Engineer: The target is a TPR repeat-containing protein from Fontibacillus.

Target sequence: MTREELIAQLDAWHEEDEFQQIVDEINLIPTSFIDDELAVHLGRALNNLGRYKEALKWFLKIDEEGRNNPLWHFRVGYAYYYLDQNEEAAQEFEIAHQMDPEDEDTLTFLEWSRNEAAAQPEDN

Starting nanobody: QVQLVESGGGLVQTGGSLRLSCAASGRTDSIGLIGWFRQAPGKEREFVSSIEWKKGPTFYANSVKGRFTISRDNAKNTVYLQMNSLKAEDTAVYYCAAPKGFSSKYYDEDAYDYWGQGTQVTVSS

This is the structural model for those sequences.
């Protein structure tokens, strides 16, 4: 399977909500060969499966150039939000919102993260 | 692939209560939102209530605020709509629905991809 064919298959599985297939396929690749593009596919699938800590680990391996992307900040914020790390989530969604002000999903999660953070005791 | 099945509809008198259930199966780990919509005969389908699947922020149409409560049972992958103080205008087929992934447009039926078959609620005087 060529790299182009692999990416097309990963996209097709994403469109069909076959997130476990994405994880299984990428896990056939030795970890040292999982580049930033594959890490995005894997982390996104893990987020959709509710495996937020694992998703976060993969997103945080992505280099600074790859982090200069509103989607990276959104996906990291998404993982933080569902881990109940609401202050961290709000920080990431704020950056994503600044980079892409028209994205309504980012604005919604920013509002939710701020509301949850305001309701939490400050101790973690 | 998510399947949604409603239950709990029926006939009830004005002022009465019903509890609807929406049981989700299949790829439920990808669901971000469950919404309730209703359609009276000859009318367009309208938003009733929704709940964010995992952390549970809830939303209500103005016509049902204070009377309806949406909730989730984590152990059963089921969303409930508790309908109290029912009125004749609540008579409709009630549908549960879920978007593919997340949508901030919880009130908009066009944002929802998976739909149940519906359950009839009839409120008589």
């Amino acid at each position: 399977m060529t790299r182009e064919e692999l990416i097309a298959q990963l996209d097709a599985w994403h469109e069909e909500d076959e997130f476990q297939q994405i994880v299984d396929e990428i896990n056939l690749i030795p970890t040292s060969f999982i580049d930033d593009e594959l890490a995005v596919h894997l982390g996104r699938a893990l987020n959709n499966l509710g495996r937020y800590k694992e998703a976060l680990k993969w997103f945080l391996k992505i280099d600074e150039e790859g982090r200069n992307n509103p989607l990276w900040h959104f996906r990291v914020g998404y993982a933080y939000y569902y881990l109940d790390q609401n202050e961290e989530a709000a920080q990431e969604f704020e950056i994503a919102h600044q980079m892409d002000p028209e994205d309504e999903d980012t604005l919604t999660f920013l509002e939710w993260s701020r509301n949850e953070a305001a309701a939490q005791p400050e101790d973690n | 692939q998510v399947q949604l099945v409603e239950s709990g509809g029926g006939l009830v008198q004005t002022g009465g209560s019903l509890r609807l259930s929406c049981a989700a199966s299949g790829r439920t780990d990808s669901i971000g939102l469950i919404g309730w919509f209703r359609q009276a005969p000859g009318k367009e389908r309208e938003f009733v209530s929704s709940i964010e699947w995992k952390k549970g922020p809830t939303f209500y149409a103005n016509s049902v605020k204070g009377r309806f409560t949406i909730s989730r049972d984590n152990a059963k992958n089921t969303v409930y709509l508790q309908m109290n103080s029912l009125k004749a205008e609540d008579t409709a087929v009630y549908y549960c629905a879920a978007p593919k992934g997340f949508s901030s447009k919880y009130y908009d039926e066009d944002a929802y991809d998976y739909w149940g078959q519906g359950t009839q609620v009839t409120v008589s005087s």

Analyst: Every structure and every effect on binding here is a computed prediction, not a measurement.

Engineer: Numbering sequentially along each chain, the first step is F102K in the binder's CDR3, where F102 rests against target D105, F109 and W112. Which binds more tightly, the variant or the starting design?

Analyst: The starting design, by prediction, so it remains the incumbent. The variant cannot be placed reliably. Lysine could in principle pair with target D105, but probably cannot replace a ring among aromatic neighbours.

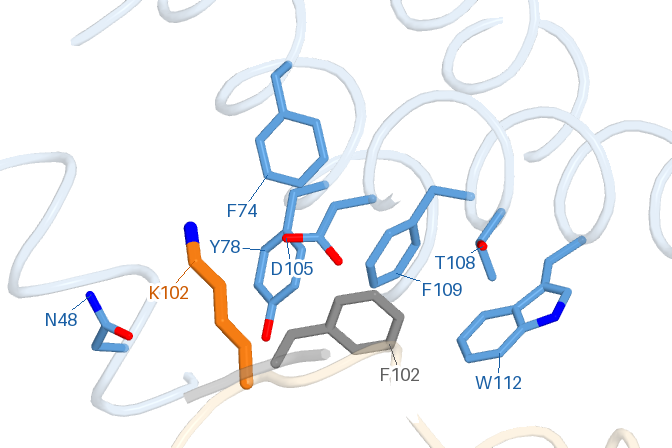
F102K with target D105, F109 and W112, the old side chain in gray, the new in orange and target residues in blue. The close-ups each come from a single predicted structure, whose polar contacts are dashed; only those that persist from model to model count as bonds in the text.

Engineer: Next come D29N in CDR1 and K54L in CDR2. D29 grazes target N48 and L49, while K54 hydrogen-bonds to target Y52 and lies against it and Y82. Is this a stronger or weaker binder?

Analyst: Neither; it is predicted about on par, and the incumbent stays. Its binding geometry is uncertain, so contacts don't explain why losing a hydrogen-bond donor is tolerated.

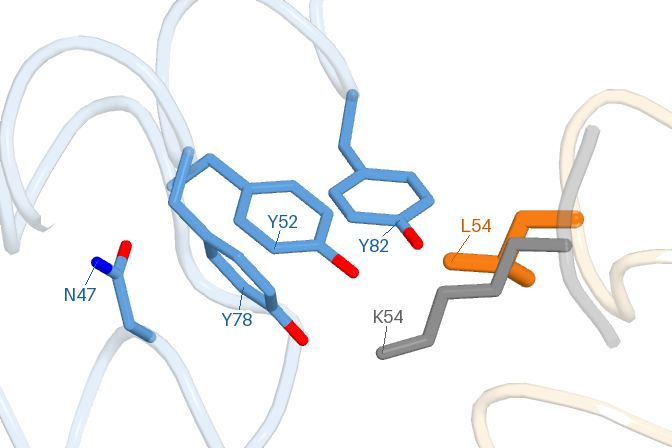
K54L with target Y52 and Y82.

Engineer: How do G56N and S103P change affinity? G56 in CDR2 has no stable target contact, and S103 in CDR3 only brushes target D105.

Analyst: They probably lower it, going by the prediction, which offers no dependable pose. Removing a glycine or adding a proline restricts the backbone, so either might distort its loop.

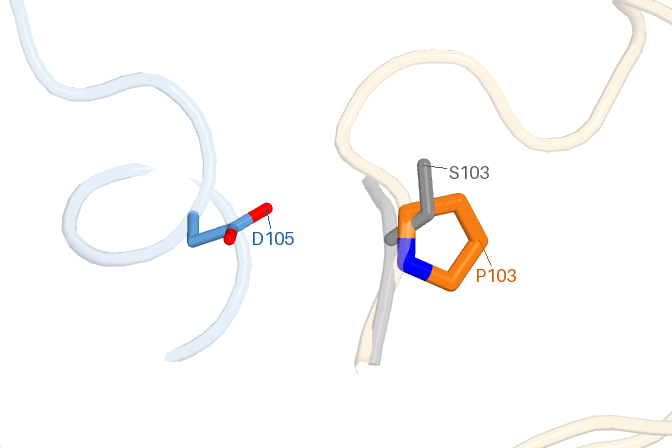
S103P overlaid on the earlier design's pose, with target D105.

Engineer: K55 in CDR2 forms a salt bridge with target D84, hydrogen-bonds to N86 and the Y81 backbone, and leans on Y81, Y82 and E116. Does K55W weaken or strengthen the grip?

Analyst: It weakens the predicted grip, and no clear binding mode emerges. Tryptophan is bulky and uncharged, so it likely cannot sustain the polar network around the lysine's tip.

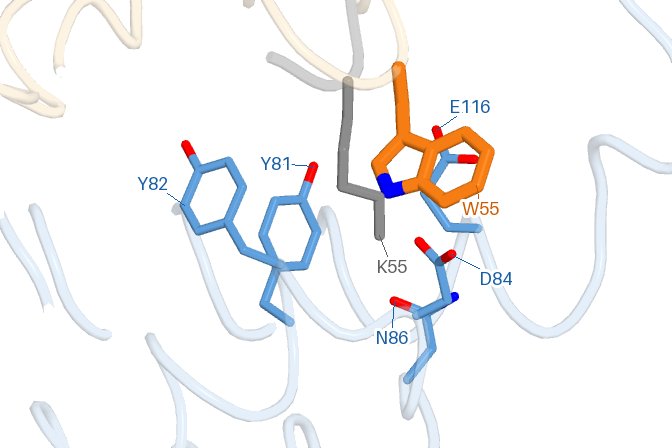
K55W with target Y81, Y82, D84 and N86.

Engineer: S30 in CDR1 just reaches target N48. Would you keep S30L or drop it?

Analyst: Keep it; predicted binding improves, making this the incumbent. L30 settles against target D17, while binder K100 loses its packing there. The larger side chain plausibly covers surface that serine leaves open.

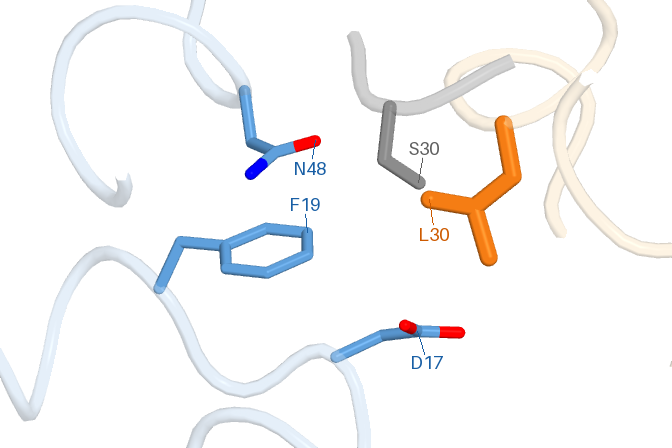
S30L with target D17, F19 and N48.

Engineer: F102N replaces the binder ring lying against target D105, F109 and W112. Does it weaken the interaction?

Analyst: Yes, the modelled interaction weakens, and the pose is unresolved. Like lysine, asparagine lacks a broad aromatic face, which suggests that this position needs one.

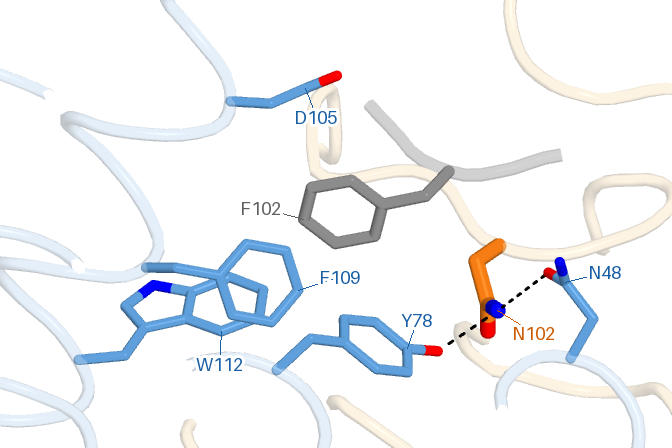
F102N with target D105, F109 and W112.

Engineer: Now K55S with S103E. Binder K55 engages target Y81, Y82, D84 and N86, and binder S103 skims target D105. Which binds more tightly, variant or incumbent?

Analyst: The incumbent, by a large predicted margin. The variant has no trustworthy placement. Serine cannot form the salt bridge, and glutamate may be repelled by target D105, but their shares cannot be separated.

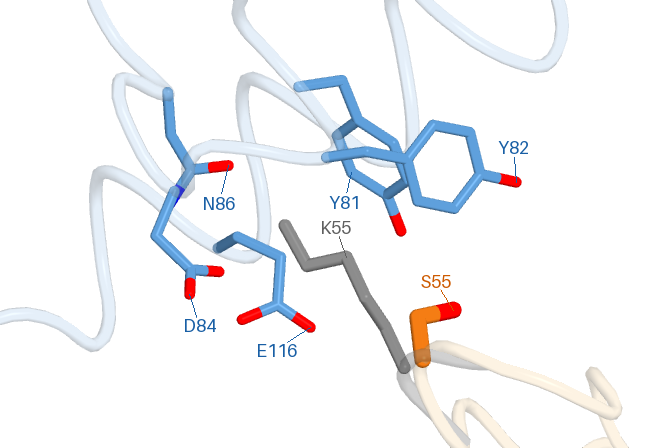
K55S overlaid on the earlier design's pose, with target Y81, D84 and N86.

Engineer: F59 in CDR2 sits against target W112. Is the F59R variant a stronger or weaker binder?

Analyst: Stronger in the prediction, and it becomes the incumbent. R59 forms a salt bridge with target E111, while binder S104 trades packing on target T108 for E104. Pairing charges on this acidic stretch seems worth more than the ring's contact.

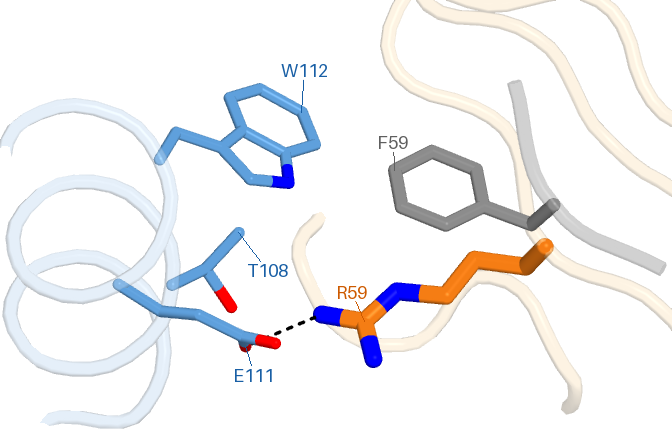
F59R with target T108, E111 and W112.

Engineer: How do P99N and S104A in CDR3 change affinity? P99 makes no lasting target contact. S104 touches target E104 and D105, hydrogen-bonding to D105 through both backbone and side chain.

Analyst: They probably raise it, as modelled, and both carry forward. N99 also lacks a steady partner. A104 retains the backbone bond and the contact with target E104. The hydroxyl appears dispensable, but the contacts don't explain the gain, and neither replacement can claim it alone.

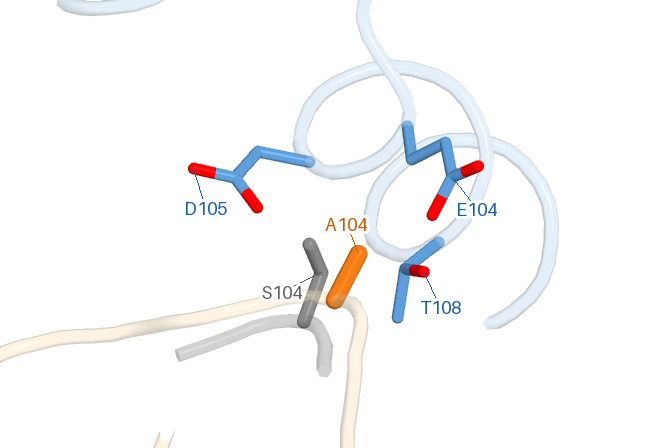
S104A with target E104, D105 and T108.

Engineer: Do L30Y and A104Q weaken or strengthen the grip? Binder L30 lies against target D17, and binder A104 meets target E104 and D105.

Analyst: They greatly weaken the predicted grip, leaving no reliable arrangement. Both side chains grow, so crowding at either site is a possible cause.

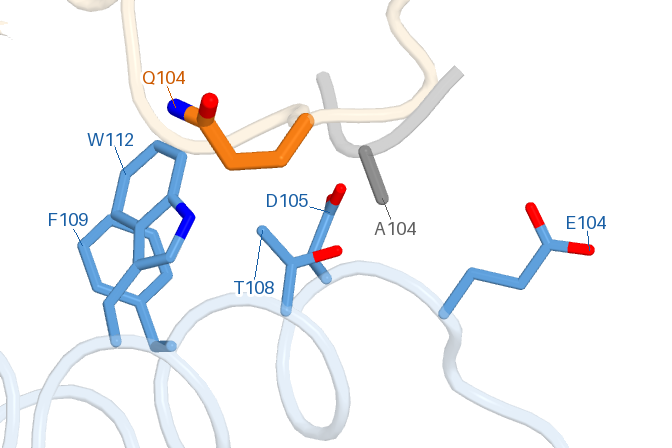
A104Q with target E104, D105, T108 and F109.

Engineer: Would you keep K55L with A104V? Binder K55 still holds target Y81, Y82, D84 and N86, and A104 touches target E104 and bonds through its backbone to D105.

Analyst: Drop them; computed binding suffers badly, and the pose is in doubt. Leucine offers carbon for packing but no charge for target D84, while branched valine may fit poorly where alanine sits. Either could be responsible.

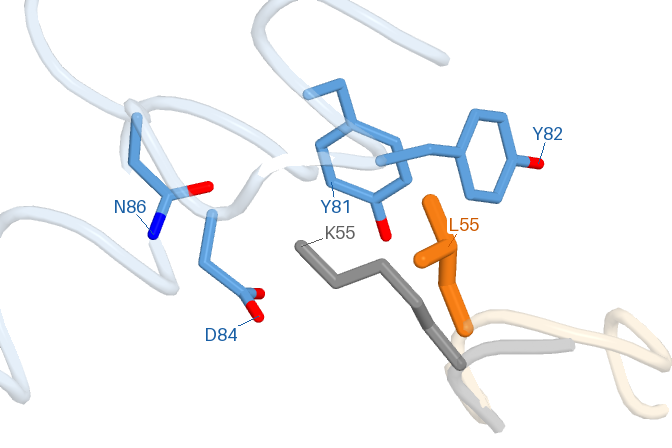
K55L overlaid on the earlier design's pose, with target Y81, Y82, D84 and N86.

Engineer: This step pairs F102Y and D110N in CDR3. F102 now contacts target D105, T108, F109 and W112, and D110 has no consistent target partner. Do they weaken the interaction?

Analyst: No, the predicted interaction tightens, and this is the new incumbent. Y102 lies against target F74 and Y78 instead. Binder A104 gains packing on target F109 and W112, and binder K105 gains a salt bridge to target D105. The loop seems to reseat, though D110N may also help by removing negative charge from a binder facing an acidic surface.

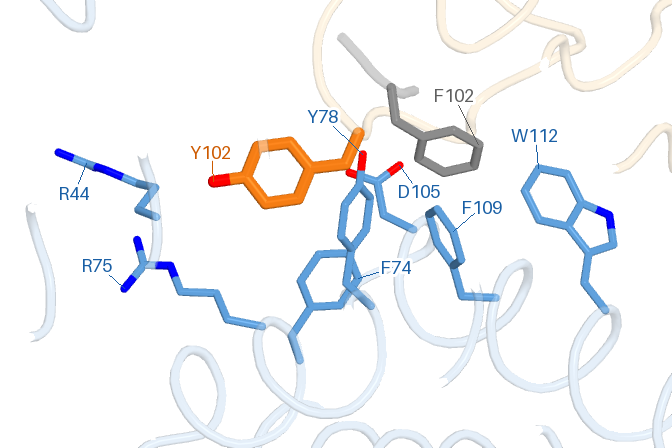
F102Y with target F74, Y78, F109 and W112.

Engineer: L30S and A104S restore the binder's original serines. L30 covers target D17, and A104 nestles against target T108, F109 and W112, its backbone bonded to D105. Which binds more tightly, variant or incumbent?

Analyst: The incumbent is predicted to bind far more tightly. S30 holds no steady contact. S104 regains its side-chain bond to target D105 but leaves the aromatic patch. Binder L33, K105 and Y107 lose their respective links to target W112, D105 and E104. The recovered hydrogen bond apparently cannot offset those losses.

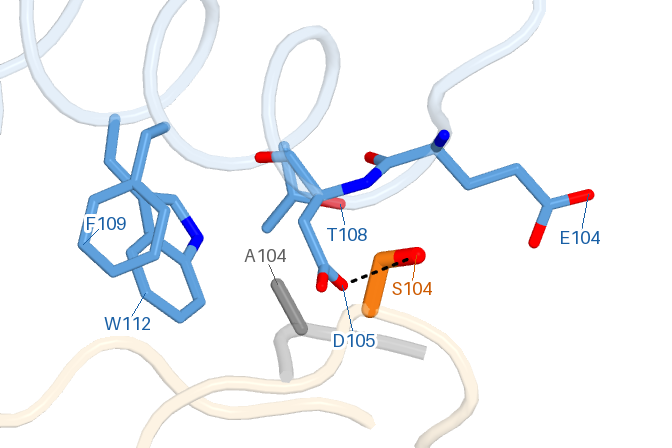
A104S with target E104, D105, F109 and W112.

Engineer: G101 in CDR3 makes only glancing contact with target Y78. How does G101Y change affinity?

Analyst: It probably lowers it, according to the prediction. Y101 merely brushes target D17, F19 and N48. Binder Y102 leaves target F74 and Y78 for T108 and W112, and binder L33 loses target W112. The added ring seems to displace its neighbour while gaining little itself.

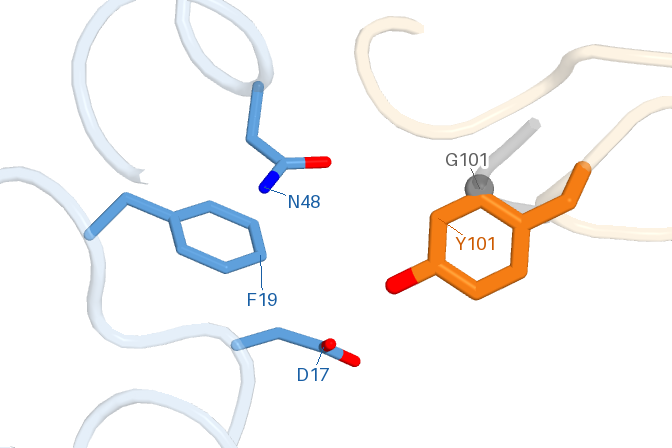
G101Y with target D17, F19 and N48.

Engineer: Now L30S joins G101Y, replacing the leucine against target D17 and the glycine near target Y78. Does the pair weaken or strengthen the grip?

Analyst: It sharply weakens the modelled grip. CDR3 shifts as it does with G101Y alone, and S30 finds no stable partner. Since the drop is larger than for G101Y alone, the leucine likely makes its own contribution.

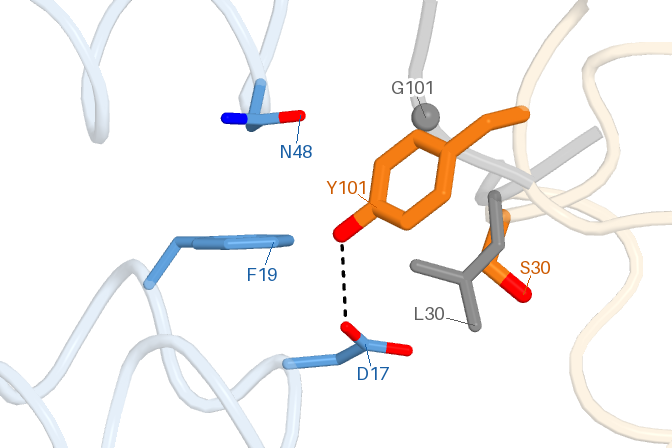
G101Y and L30S with target D17, F19 and N48.

Engineer: Binder L30 and K100 both touch target D17 in the incumbent, K100 also through a salt bridge. Would you keep L30I with K100T?

Analyst: Either way; expected binding hardly shifts, so the incumbent stays. I30 contacts target D17 and F19, and T100 hydrogen-bonds to D17. Binder Q1 gains a hydrogen bond to target E18 and binder Y102 one to the target R44 backbone, while binder R27 loses its bond to the D17 backbone. Gains and losses may cancel.

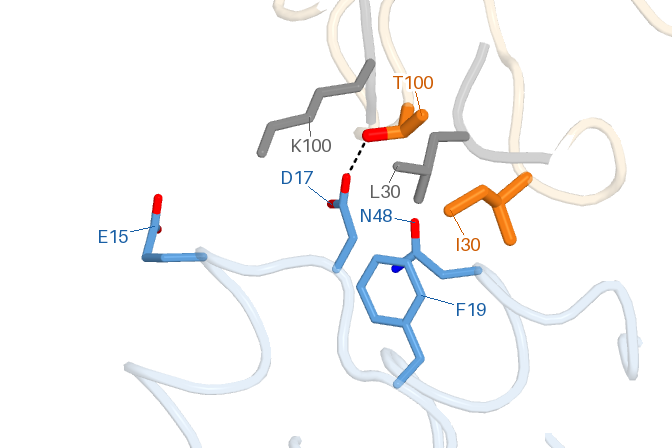
L30I and K100T with target D17 and F19.

Engineer: P57 in CDR2 rests on target W112, and binder Y102 on target F74 and Y78. Do P57I and Y102F weaken the interaction?

Analyst: Yes, the predicted interaction is much weaker, with no credible pose to inspect. Proline may shape CDR2, or the tyrosine hydroxyl may favor the reseated CDR3; this step cannot distinguish them.

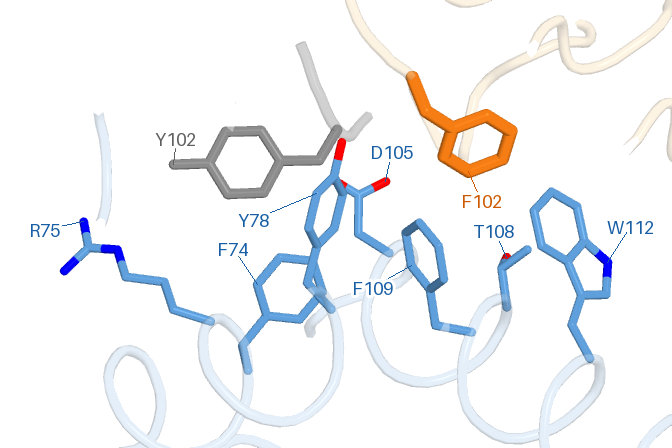
Y102F with target F74, Y78 and W112.

Engineer: Which design is best overall?

Analyst: The one carrying S30L, F59R, P99N, F102Y, S104A and D110N. It is predicted to bind far better than the start, with a confidently modelled interface.

Final sequence: QVQLVESGGGLVQTGGSLRLSCAASGRTDLIGLIGWFRQAPGKEREFVSSIEWKKGPTRYANSVKGRFTISRDNAKNTVYLQMNSLKAEDTAVYYCAANKGYSAKYYDENAYDYWGQGTQVTVSS

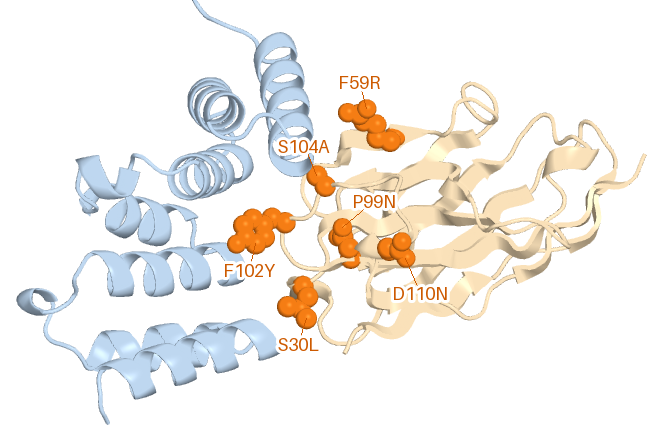
The whole final complex, with the target pale blue, the binder pale orange and side chains that differ from the start as orange spheres.

Engineer: What does this target want from a binder?

Analyst: The predictions favor positive charges facing its acidic residues: binder K55 at target D84, R59 at E111 and K105 at D105. Binder K100 pairs with target D17 too, though threonine there is tolerated alongside L30I.

They also favor close packing on the target's aromatic residues. Binder position 102 suits a ring, with tyrosine reaching target F74 and Y78, and position 104 suits a small alanine against target F109 and W112, although both choices are judged only alongside other replacements. Binder L33, E52 and P57 also contact target W112, and binder position 30 suits a leucine-sized aliphatic side chain beside target D17.

They argue against removing the binder's lysine at 55, putting lysine or asparagine at 102, returning to serine at 30, or adding a ring at 101. Less certainly, because the evidence comes from paired replacements, they disfavor enlarging 104, placing proline or glutamate at 103, and losing the proline at 57.